Designing a nanobody against a MIP18 family-like protein

One isoleucine stands out at this site: a hydrophobic residue set on a strand between an arginine and a glutamate. It belongs to our target, a MIP18 family-like domain-containing protein from Sulfolobaceae.

Target sequence: MGEDLDLIEALSHVIEPESGVPAVKLGLLRIERSEKLRIIYTPPSPFVPPILVIKVAMDIARRIQGAEVIVERYFLGKEINERIKRLGNNGSI

Starting nanobody (VHH): QLQLVESGGGLVQAGGSMRLSCAASRNIKHLNVGWHRQAPGKQRELVAKIDNSNTDYADSVKGRFTISRDNTKNTVYLQMNSLKVEDTAVYYCAAERKAAPIEYWGQGTQVTVSS

Backbone model:
């Protein structure tokens, strides 16, 4: 229970850059916890510029070490996800 | 912190029955709990869910599958009757809080239905 509250608290600092509102409050983040932790980000529309989608995804990755960050429902999602995974493997974000 | 462990899977002949169990490490009384399945080459799909006493089922399993919960054992069951080859899949238990964006998943249990 405390680990999950700490996770939600950390994610509450991830800001959707176009609205200035926390992504958690906008319902843009899903958390899947099994043996591994996955954080799924859905941009608020398909028209969000890719640089802003990357900014949010990297912000999540920086704040939540060890989590797999996945961008969903976005046309460059696969490319972004592969880049984020590569950067996380190097231990630097 | 919440851990889910599925059990009860295995090999069964078509027309047979099987009961899956999802044991939780914490109290699950106030959680939405569901069974999902993923067949080879297909997307994971919701099979059944239980919220308090309210149950819901995928059309493909209505009348054949029953989800139930024993809060004293922190366990959710899936009774599967009249099994078909199409029911062959890995079955996952998942639980979520209504007000939080967190789902907890088990590692899954294989169900194989032979003709």
């Amino acid at each position: 229970m405390g680990e999950d509250l700490d996770l939600i608290e950390a994610l509450s600092h991830v800001i959707e850059p176009e609205s200035g509102v926390p992504a958690v409050k906008l319902g843009l983040l899903r958390i899947e916890r099994s043996e591994k932790l996955r954080i799924i980000y859905t941009p608020p529309s398909p028209f969000v510029p890719p640089i802003l989608v990357i900014k949010v995804a990297m912000d999540i990755a920086r704040r939540i070490q060890g989590a797999e960050v996945i961008v969903e429902r976005y046309f460059l999602g696969k490319e972004i996800n592969e880049r984020i995974k590569r950067l996380g493997n190097n231990g630097s974000i | 912190q919440l851990q889910l462990v599925e059990s009860g899977g295995g090999l069964v002949q078509a027309g047979g029955s099987m009961r899956l169990s999802c044991a939780a490490s914490r109290n699950i009384k106030h959680l939405n709990v569901g069974w999902h399945r993923q067949a080879p080459g297909k997307q994971r799909e919701l099979v059944a869910k239980i919220d308090n006493s309210n149950t819901d089922y995928a059309d493909s399993v209505k009348g054949r599958f029953t989800i139930s919960r024993d809060n004293t054992k922190n366990t959710v069951y899936l009774q599967m009757n009249s099994l078909k080859v199409e029911d062959t899949a890995v079955y996952y238990c998942a639980a979520e809080r209504k007000a939080a964006p967190i789902e907890y998943w088990g590692q899954g249990t294989q169900v194989t239905v032979s003709s």

All structures and binding outcomes here are computed, not measured. Numbering runs sequentially along each chain and follows no antibody scheme. Every change is made in the binder, on the best design so far, which we call the template.

Trial 1. We begin with p.Ile102Leu in CDR3, the third binding loop. The starting design has no reliable placement on the target, so Ile102 has no assignable contacts. The change leaves predicted binding about where it was. The variant cannot be placed either, and we keep the starting template.

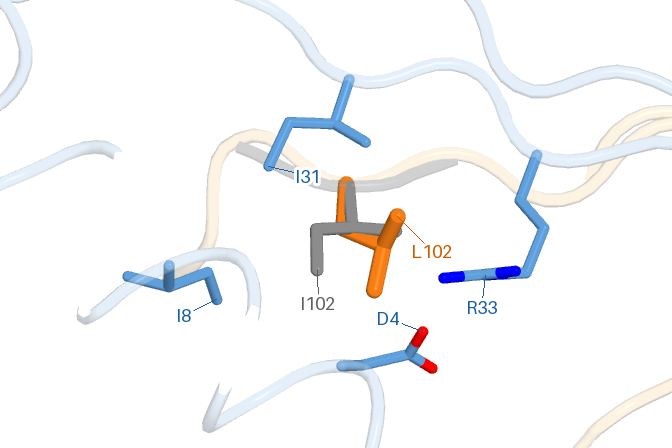
The p.Ile102Leu change, old side chain in gray and new in orange, with target Asp4, Ile8, Ile31 and Arg33 in blue. Each close-up shows one of several predicted models, with close polar atoms joined by dashes; the text counts only contacts that most of the models share.

Trial 2. Next is p.Arg97Lys/p.Glu103Ser, at CDR3 positions that likewise lack defined contacts. The predicted binding verdict: greatly improved, and this becomes the template. Lys97 forms a salt bridge with target Asp4, while Ser103 makes backbone-to-backbone hydrogen bonds with target Ile31 and Arg33. The loop appears to pair with the target strand. Removing a negative charge near target Glu32 may help, but neither change can be credited alone.

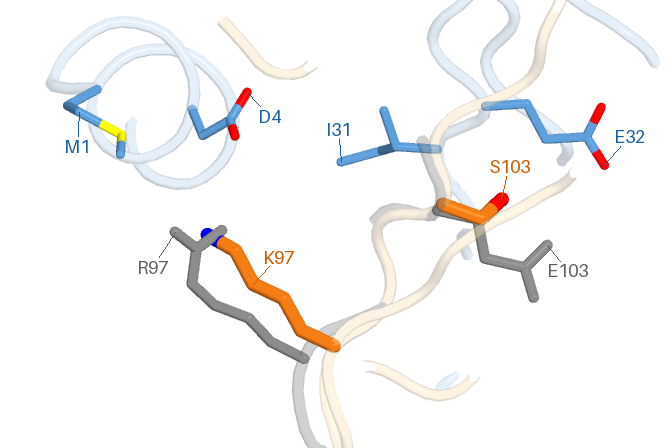
The p.Arg97Lys/p.Glu103Ser changes with target Met1, Asp4, Ile31 and Glu32.

Trial 3. The change p.Ile102Asn replaces a side chain resting against target Asp4, Ile8 and Ile31. It seems to hurt predicted binding badly. No dependable pose remains, probably because a polar amide is poorly suited to lying against the target's isoleucines.

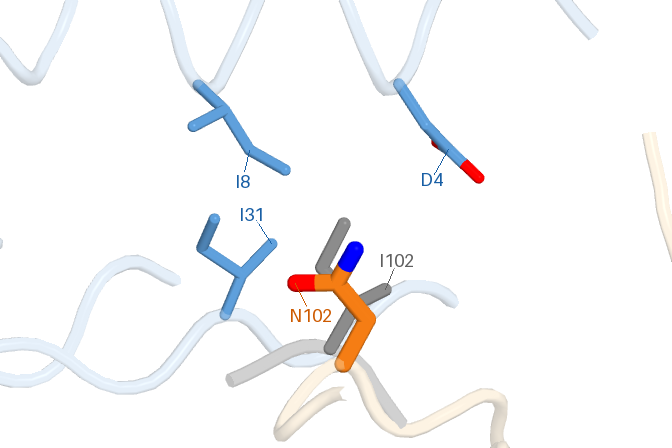
The p.Ile102Asn variant laid onto the earlier design's pose, with target Asp4, Ile8 and Ile31.

Trial 4. Now p.Ile102Leu returns, with Ile102 contacting target Asp4, Ile8 and Ile31. We annotate it as roughly affinity-neutral in the prediction, and the template stands. Leucine keeps Asp4 and Ile31 but misses Ile8, suggesting that hydrophobic character matters more here than exact shape.

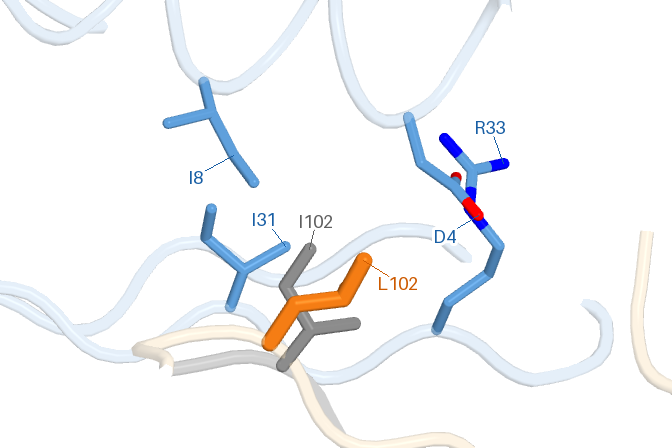
The p.Ile102Leu change beside target Asp4, Ile8, Ile31 and Arg33.

Trial 5. Consider p.Ser103Asn/p.Tyr104Trp. Ser103 pairs with the target strand, while Tyr104 hydrogen-bonds to target Asp4 and leans on target Arg33. Against the template, the computed outcome is a large loss. The binder has no trustworthy placement, perhaps because tryptophan lacks the tyrosine hydroxyl, although Asn103 may share the blame.

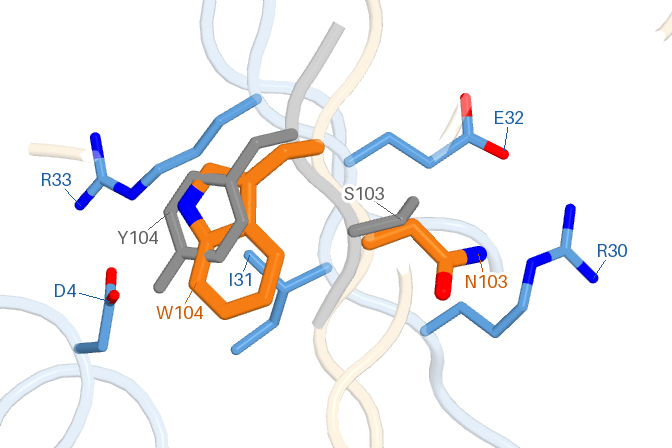
The p.Ser103Asn/p.Tyr104Trp changes with target Asp4, Arg30, Ile31, Glu32 and Arg33.

Trial 6. The pair p.Ser103Leu/p.Tyr104Gln replaces the same residues, which together engage target Asp4, Ile31 and Arg33. Placed in the template, it shifts predicted binding sharply for the worse. The pose becomes uncertain. Both hydroxyls and the aromatic ring are gone, and any of these losses could matter.

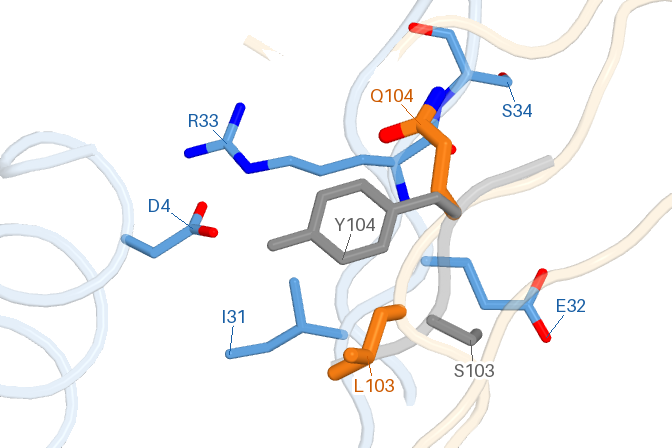
The p.Ser103Leu/p.Tyr104Gln variant laid onto the earlier design's pose, with target Asp4, Ile31, Glu32, Arg33 and Ser34.

Trial 7. In p.Pro101Lys/p.Ser103Asn, both old residues bond to the backbone of target Ile31, and Ser103 also to that of Arg33. The modelled binding verdict: much worsened. No convincing complex emerges. Lysine may be unwelcome near target Arg30, but Asn103, shared with trial 5, is equally suspect.

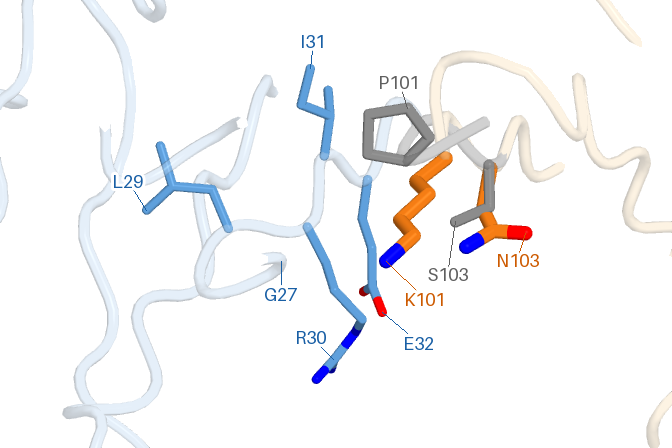
The p.Pro101Lys/p.Ser103Asn changes with target Gly27, Leu29, Arg30, Ile31 and Glu32.

Trial 8. In CDR1, p.His30Asn alters a binder residue with no lasting target contact. It seems not to matter for predicted binding and is not kept. Asparagine makes no stable contact either, presumably because the position lies away from the interface.

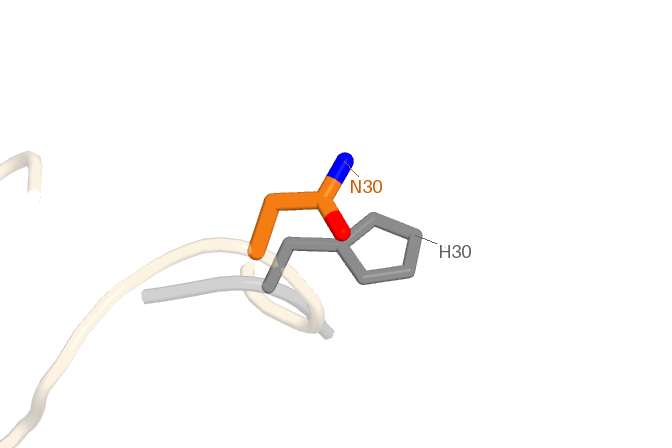
The p.His30Asn change, with no target residue near enough to draw.

Trial 9. Back in CDR3, p.Ala100Gly removes a methyl group from a residue that has no regular target partner. The computed annotation is affinity-enhancing, and Gly100 joins the template. Glycine finds no partner itself, but binder Pro101 now reaches target Ile8, and binder Ile102 meets target Arg33, which binder Gln1 releases. Extra backbone freedom may let the loop settle more closely.

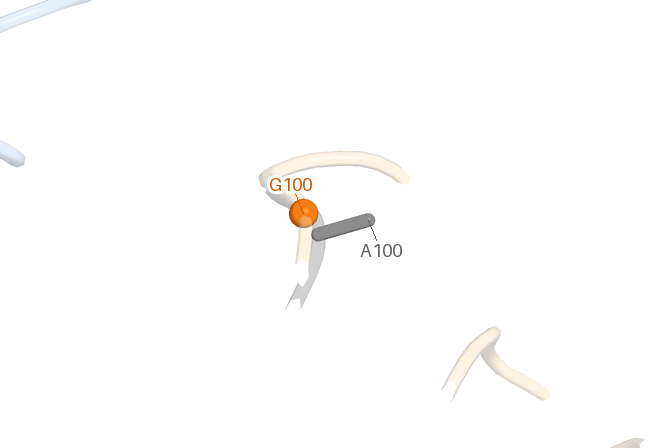
The p.Ala100Gly change, with no target residue close enough to show.

Trial 10. Take p.Pro101Leu. Proline lies against target Ile8 and Ile31 and bonds to the Ile31 backbone. Relative to the template, the predicted outcome is a heavy loss. Leucine retains Ile8 and the backbone bond but gives up packing against Ile31. That may contribute, and may reflect how this particular loop seats the leucine.

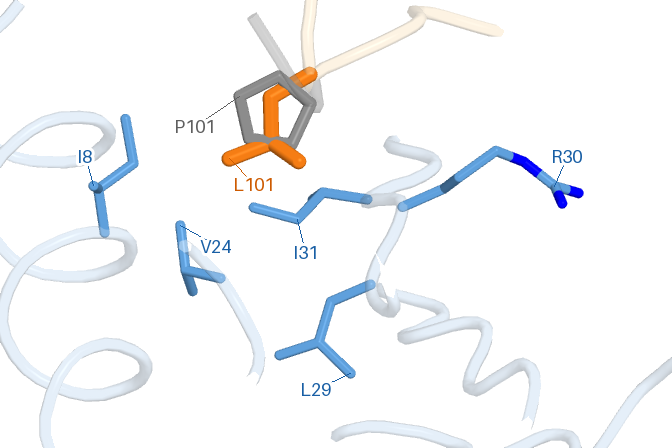
The p.Pro101Leu change with target Ile8, Val24, Leu29, Arg30 and Ile31.

Trial 11. In p.Val33Met/p.Asp51Ser/p.Lys98Pro/p.Pro101Leu, spanning all three loops, only Pro101 consistently touches the target, at Ile8 and Ile31. The set leaves modelled binding about where it was and is not adopted. Leu101 now packs against both isoleucines and keeps the backbone bond. The accompanying changes apparently offset its cost, though we cannot say which.

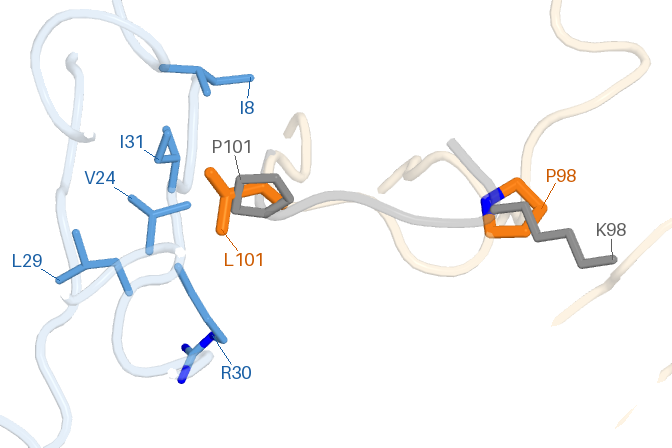
The p.Lys98Pro/p.Pro101Leu changes with target Ile8, Val24, Leu29, Arg30 and Ile31.

Trial 12. Next comes p.Lys97Glu/p.Ser103Ile. In this template Lys97 only grazes target Met1, while Ser103 pairs with target Ile31 and Arg33 and makes a further hydrogen bond to the Ile31 backbone. The predicted binding verdict: severely worsened. The binder loses its defined pose. Isoleucine cannot supply a side-chain hydrogen bond, and glutamate may repel target Asp4; either could be responsible.

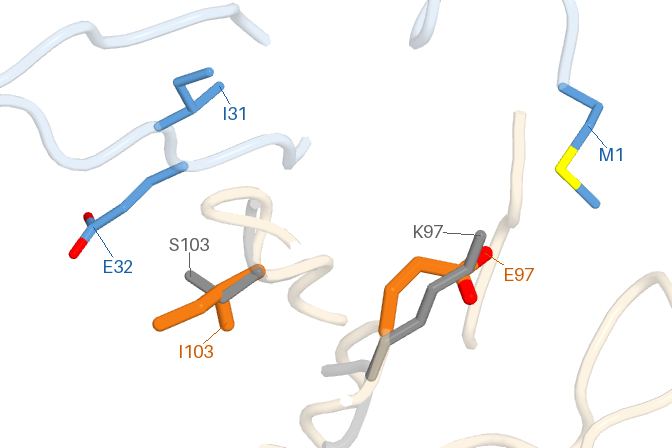
The p.Lys97Glu/p.Ser103Ile changes with target Met1, Ile31 and Glu32.

Trial 13. Consider p.Asn32Asp/p.Lys97Ile/p.Pro101Leu/p.Ile102Leu. Binder Asn32 has no stable contact, and Lys97 brushes target Met1. Pro101 and Ile102 both meet target Ile8 and Ile31, with Ile102 also reaching Asp4 and Arg33. The combination seems to hurt predicted binding. Leu101 preserves proline's contacts and binder Lys98 gains target Ile8, but Leu102 keeps only Asp4 and Ile31, while binder Asp32 and Ile97 stay unengaged. These contacts do not single out a cause.

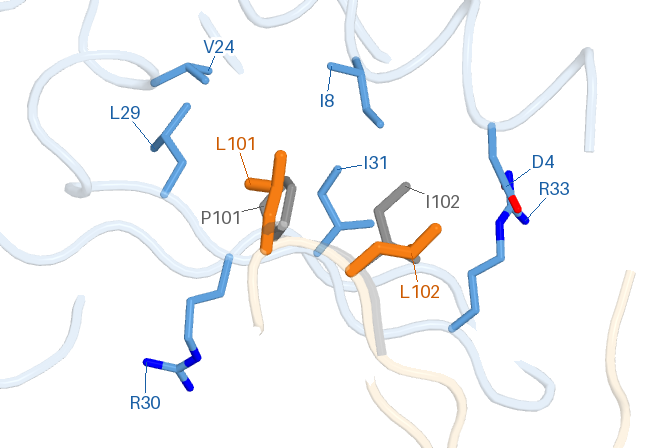
The p.Pro101Leu/p.Ile102Leu changes with target Asp4, Ile8, Val24, Leu29, Arg30, Ile31 and Arg33.

Trial 14. The set p.Lys97Glu/p.Pro101Asn/p.Ser103Gly/p.Tyr104Arg replaces residues that together skim target Met1 and hold Asp4, Ile8, Ile31 and Arg33. Its computed annotation is strongly affinity-reducing. No credible pose survives, plausibly because hydrophobic packing and side-chain hydrogen bonds are stripped away together.

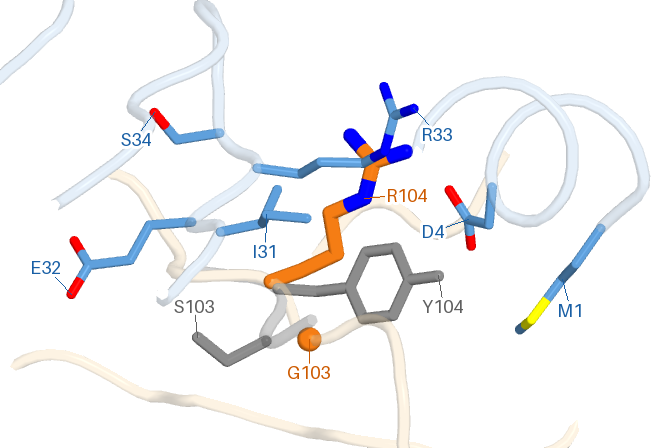
The p.Ser103Gly/p.Tyr104Arg changes laid onto the earlier design's pose, with target Met1, Asp4, Ile31, Glu32, Arg33 and Ser34.

Trial 15. In p.Asp51Thr/p.Lys97Ile/p.Pro101Leu/p.Ile102Leu, Asp51 of CDR2 has no persistent contact, and the CDR3 residues start with the contacts described in trial 13. Against the template, the predicted outcome is a gain, and all four changes carry forward. Leu101 adds target Val24 to Ile8 and Ile31 and keeps its backbone bond. Leu102 touches target Asp4 and Ile31, while Thr51 and Ile97 have no regular partners. Broader hydrophobic coverage may explain the gain. Notice that this design differs from trial 13 only at binder positions 32 and 51, so residues outside the interface appear to matter indirectly.

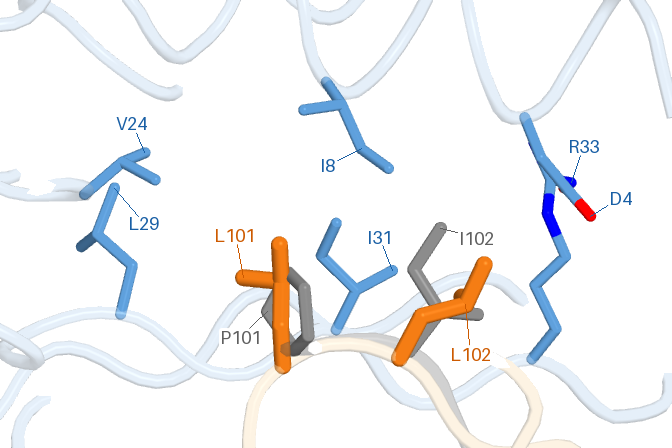
The p.Pro101Leu/p.Ile102Leu changes with target Asp4, Ile8, Val24, Leu29, Ile31 and Arg33.

Trial 16. Among the residues replaced in p.Asn32Asp/p.Asn54Gly/p.Ala99Thr/p.Leu101Ile, only Leu101 steadily engages the target, at Ile8, Val24 and Ile31. The set shifts modelled binding very unfavorably. Ile101 loses Ile8 while keeping the other contacts, and binder Gln1 comes to rest on target Arg33. Isoleucine's branching may limit its reach, but binder Asp32, also present in trial 13, or the other changes could contribute.

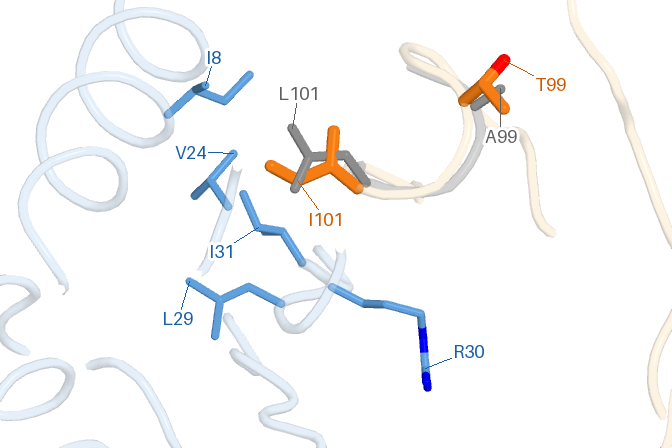
The p.Ala99Thr/p.Leu101Ile changes with target Ile8, Val24, Leu29, Arg30 and Ile31.

Trial 17. The change p.Tyr104Phe removes just the hydroxyl from a residue that bonds to target Asp4 and lies against Arg33. The predicted binding verdict: greatly worsened. The ring still meets Arg33, but the Asp4 hydrogen bond disappears. So clean a comparison strongly suggests that this bond is important.

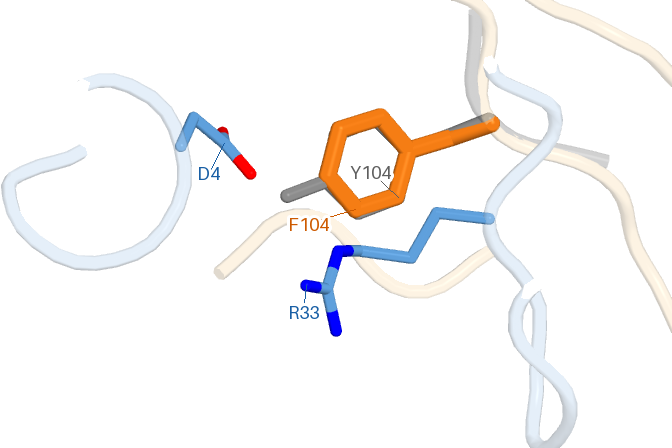
The p.Tyr104Phe change with target Asp4 and Arg33.

Trial 18. In CDR2, p.Asp56Asn neutralizes a residue with no sustained target contact. It seems to make little difference to computed binding, and the template stands. Asn56 also stays off the interface, which probably explains the tolerance.

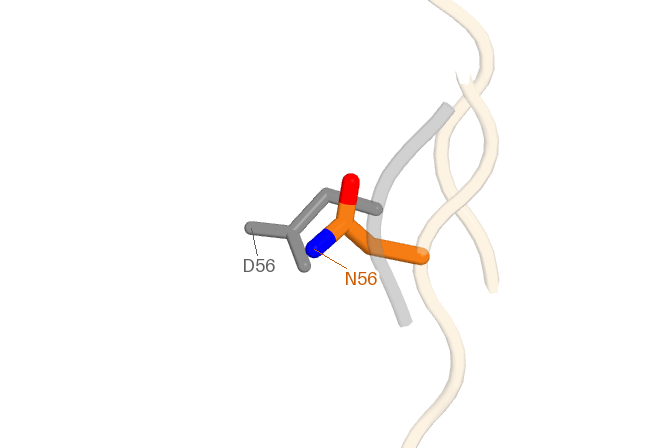
The p.Asp56Asn change, with no target residue near enough to appear.

The best design overall comes from trial 15 and is predicted to bind far better than the start, with moderate confidence in its interface. Relative to the start, it carries p.Asp51Thr/p.Arg97Ile/p.Ala100Gly/p.Pro101Leu/p.Ile102Leu/p.Glu103Ser.

Final sequence: QLQLVESGGGLVQAGGSMRLSCAASRNIKHLNVGWHRQAPGKQRELVAKITNSNTDYADSVKGRFTISRDNTKNTVYLQMNSLKVEDTAVYYCAAEIKAGLLSYWGQGTQVTVSS

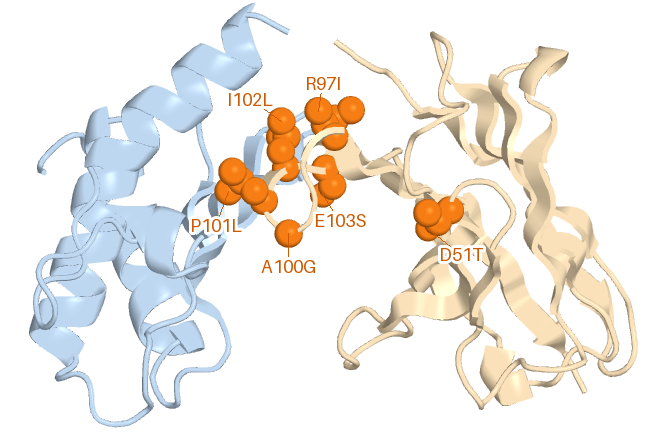
The whole final complex, target in pale blue and binder in pale orange, with side chains that differ from the start as orange spheres.

What does this target want? The predictions favor a CDR3 that runs along its strand, with binder residues 101, 103 and 105 bonding to the backbone at target Ile31 and Arg33. The framework completes the site: binder Trp105 rests on target Glu32, binder Gln1 hydrogen-bonds to target Glu3, and binder Arg44 forms a salt bridge with Glu32, despite sitting near the like charges of target Arg30 and Arg38.

Within the loop, the predictions favor glycine at 100, isoleucine or leucine at 102, serine at 103, and tyrosine at 104, whose ring and hydroxyl serve target Arg33 and Asp4. Position 101 suits proline, or leucine when accompanying changes let it cover target Ile8 and Ile31, ideally with Val24. The clearest things to avoid are a polar side chain such as asparagine at 102 and loss of the hydroxyl at 104. Replacing Ser103 or putting an acid at binder position 32 or 97 is also disfavored, although that evidence comes only from combined changes.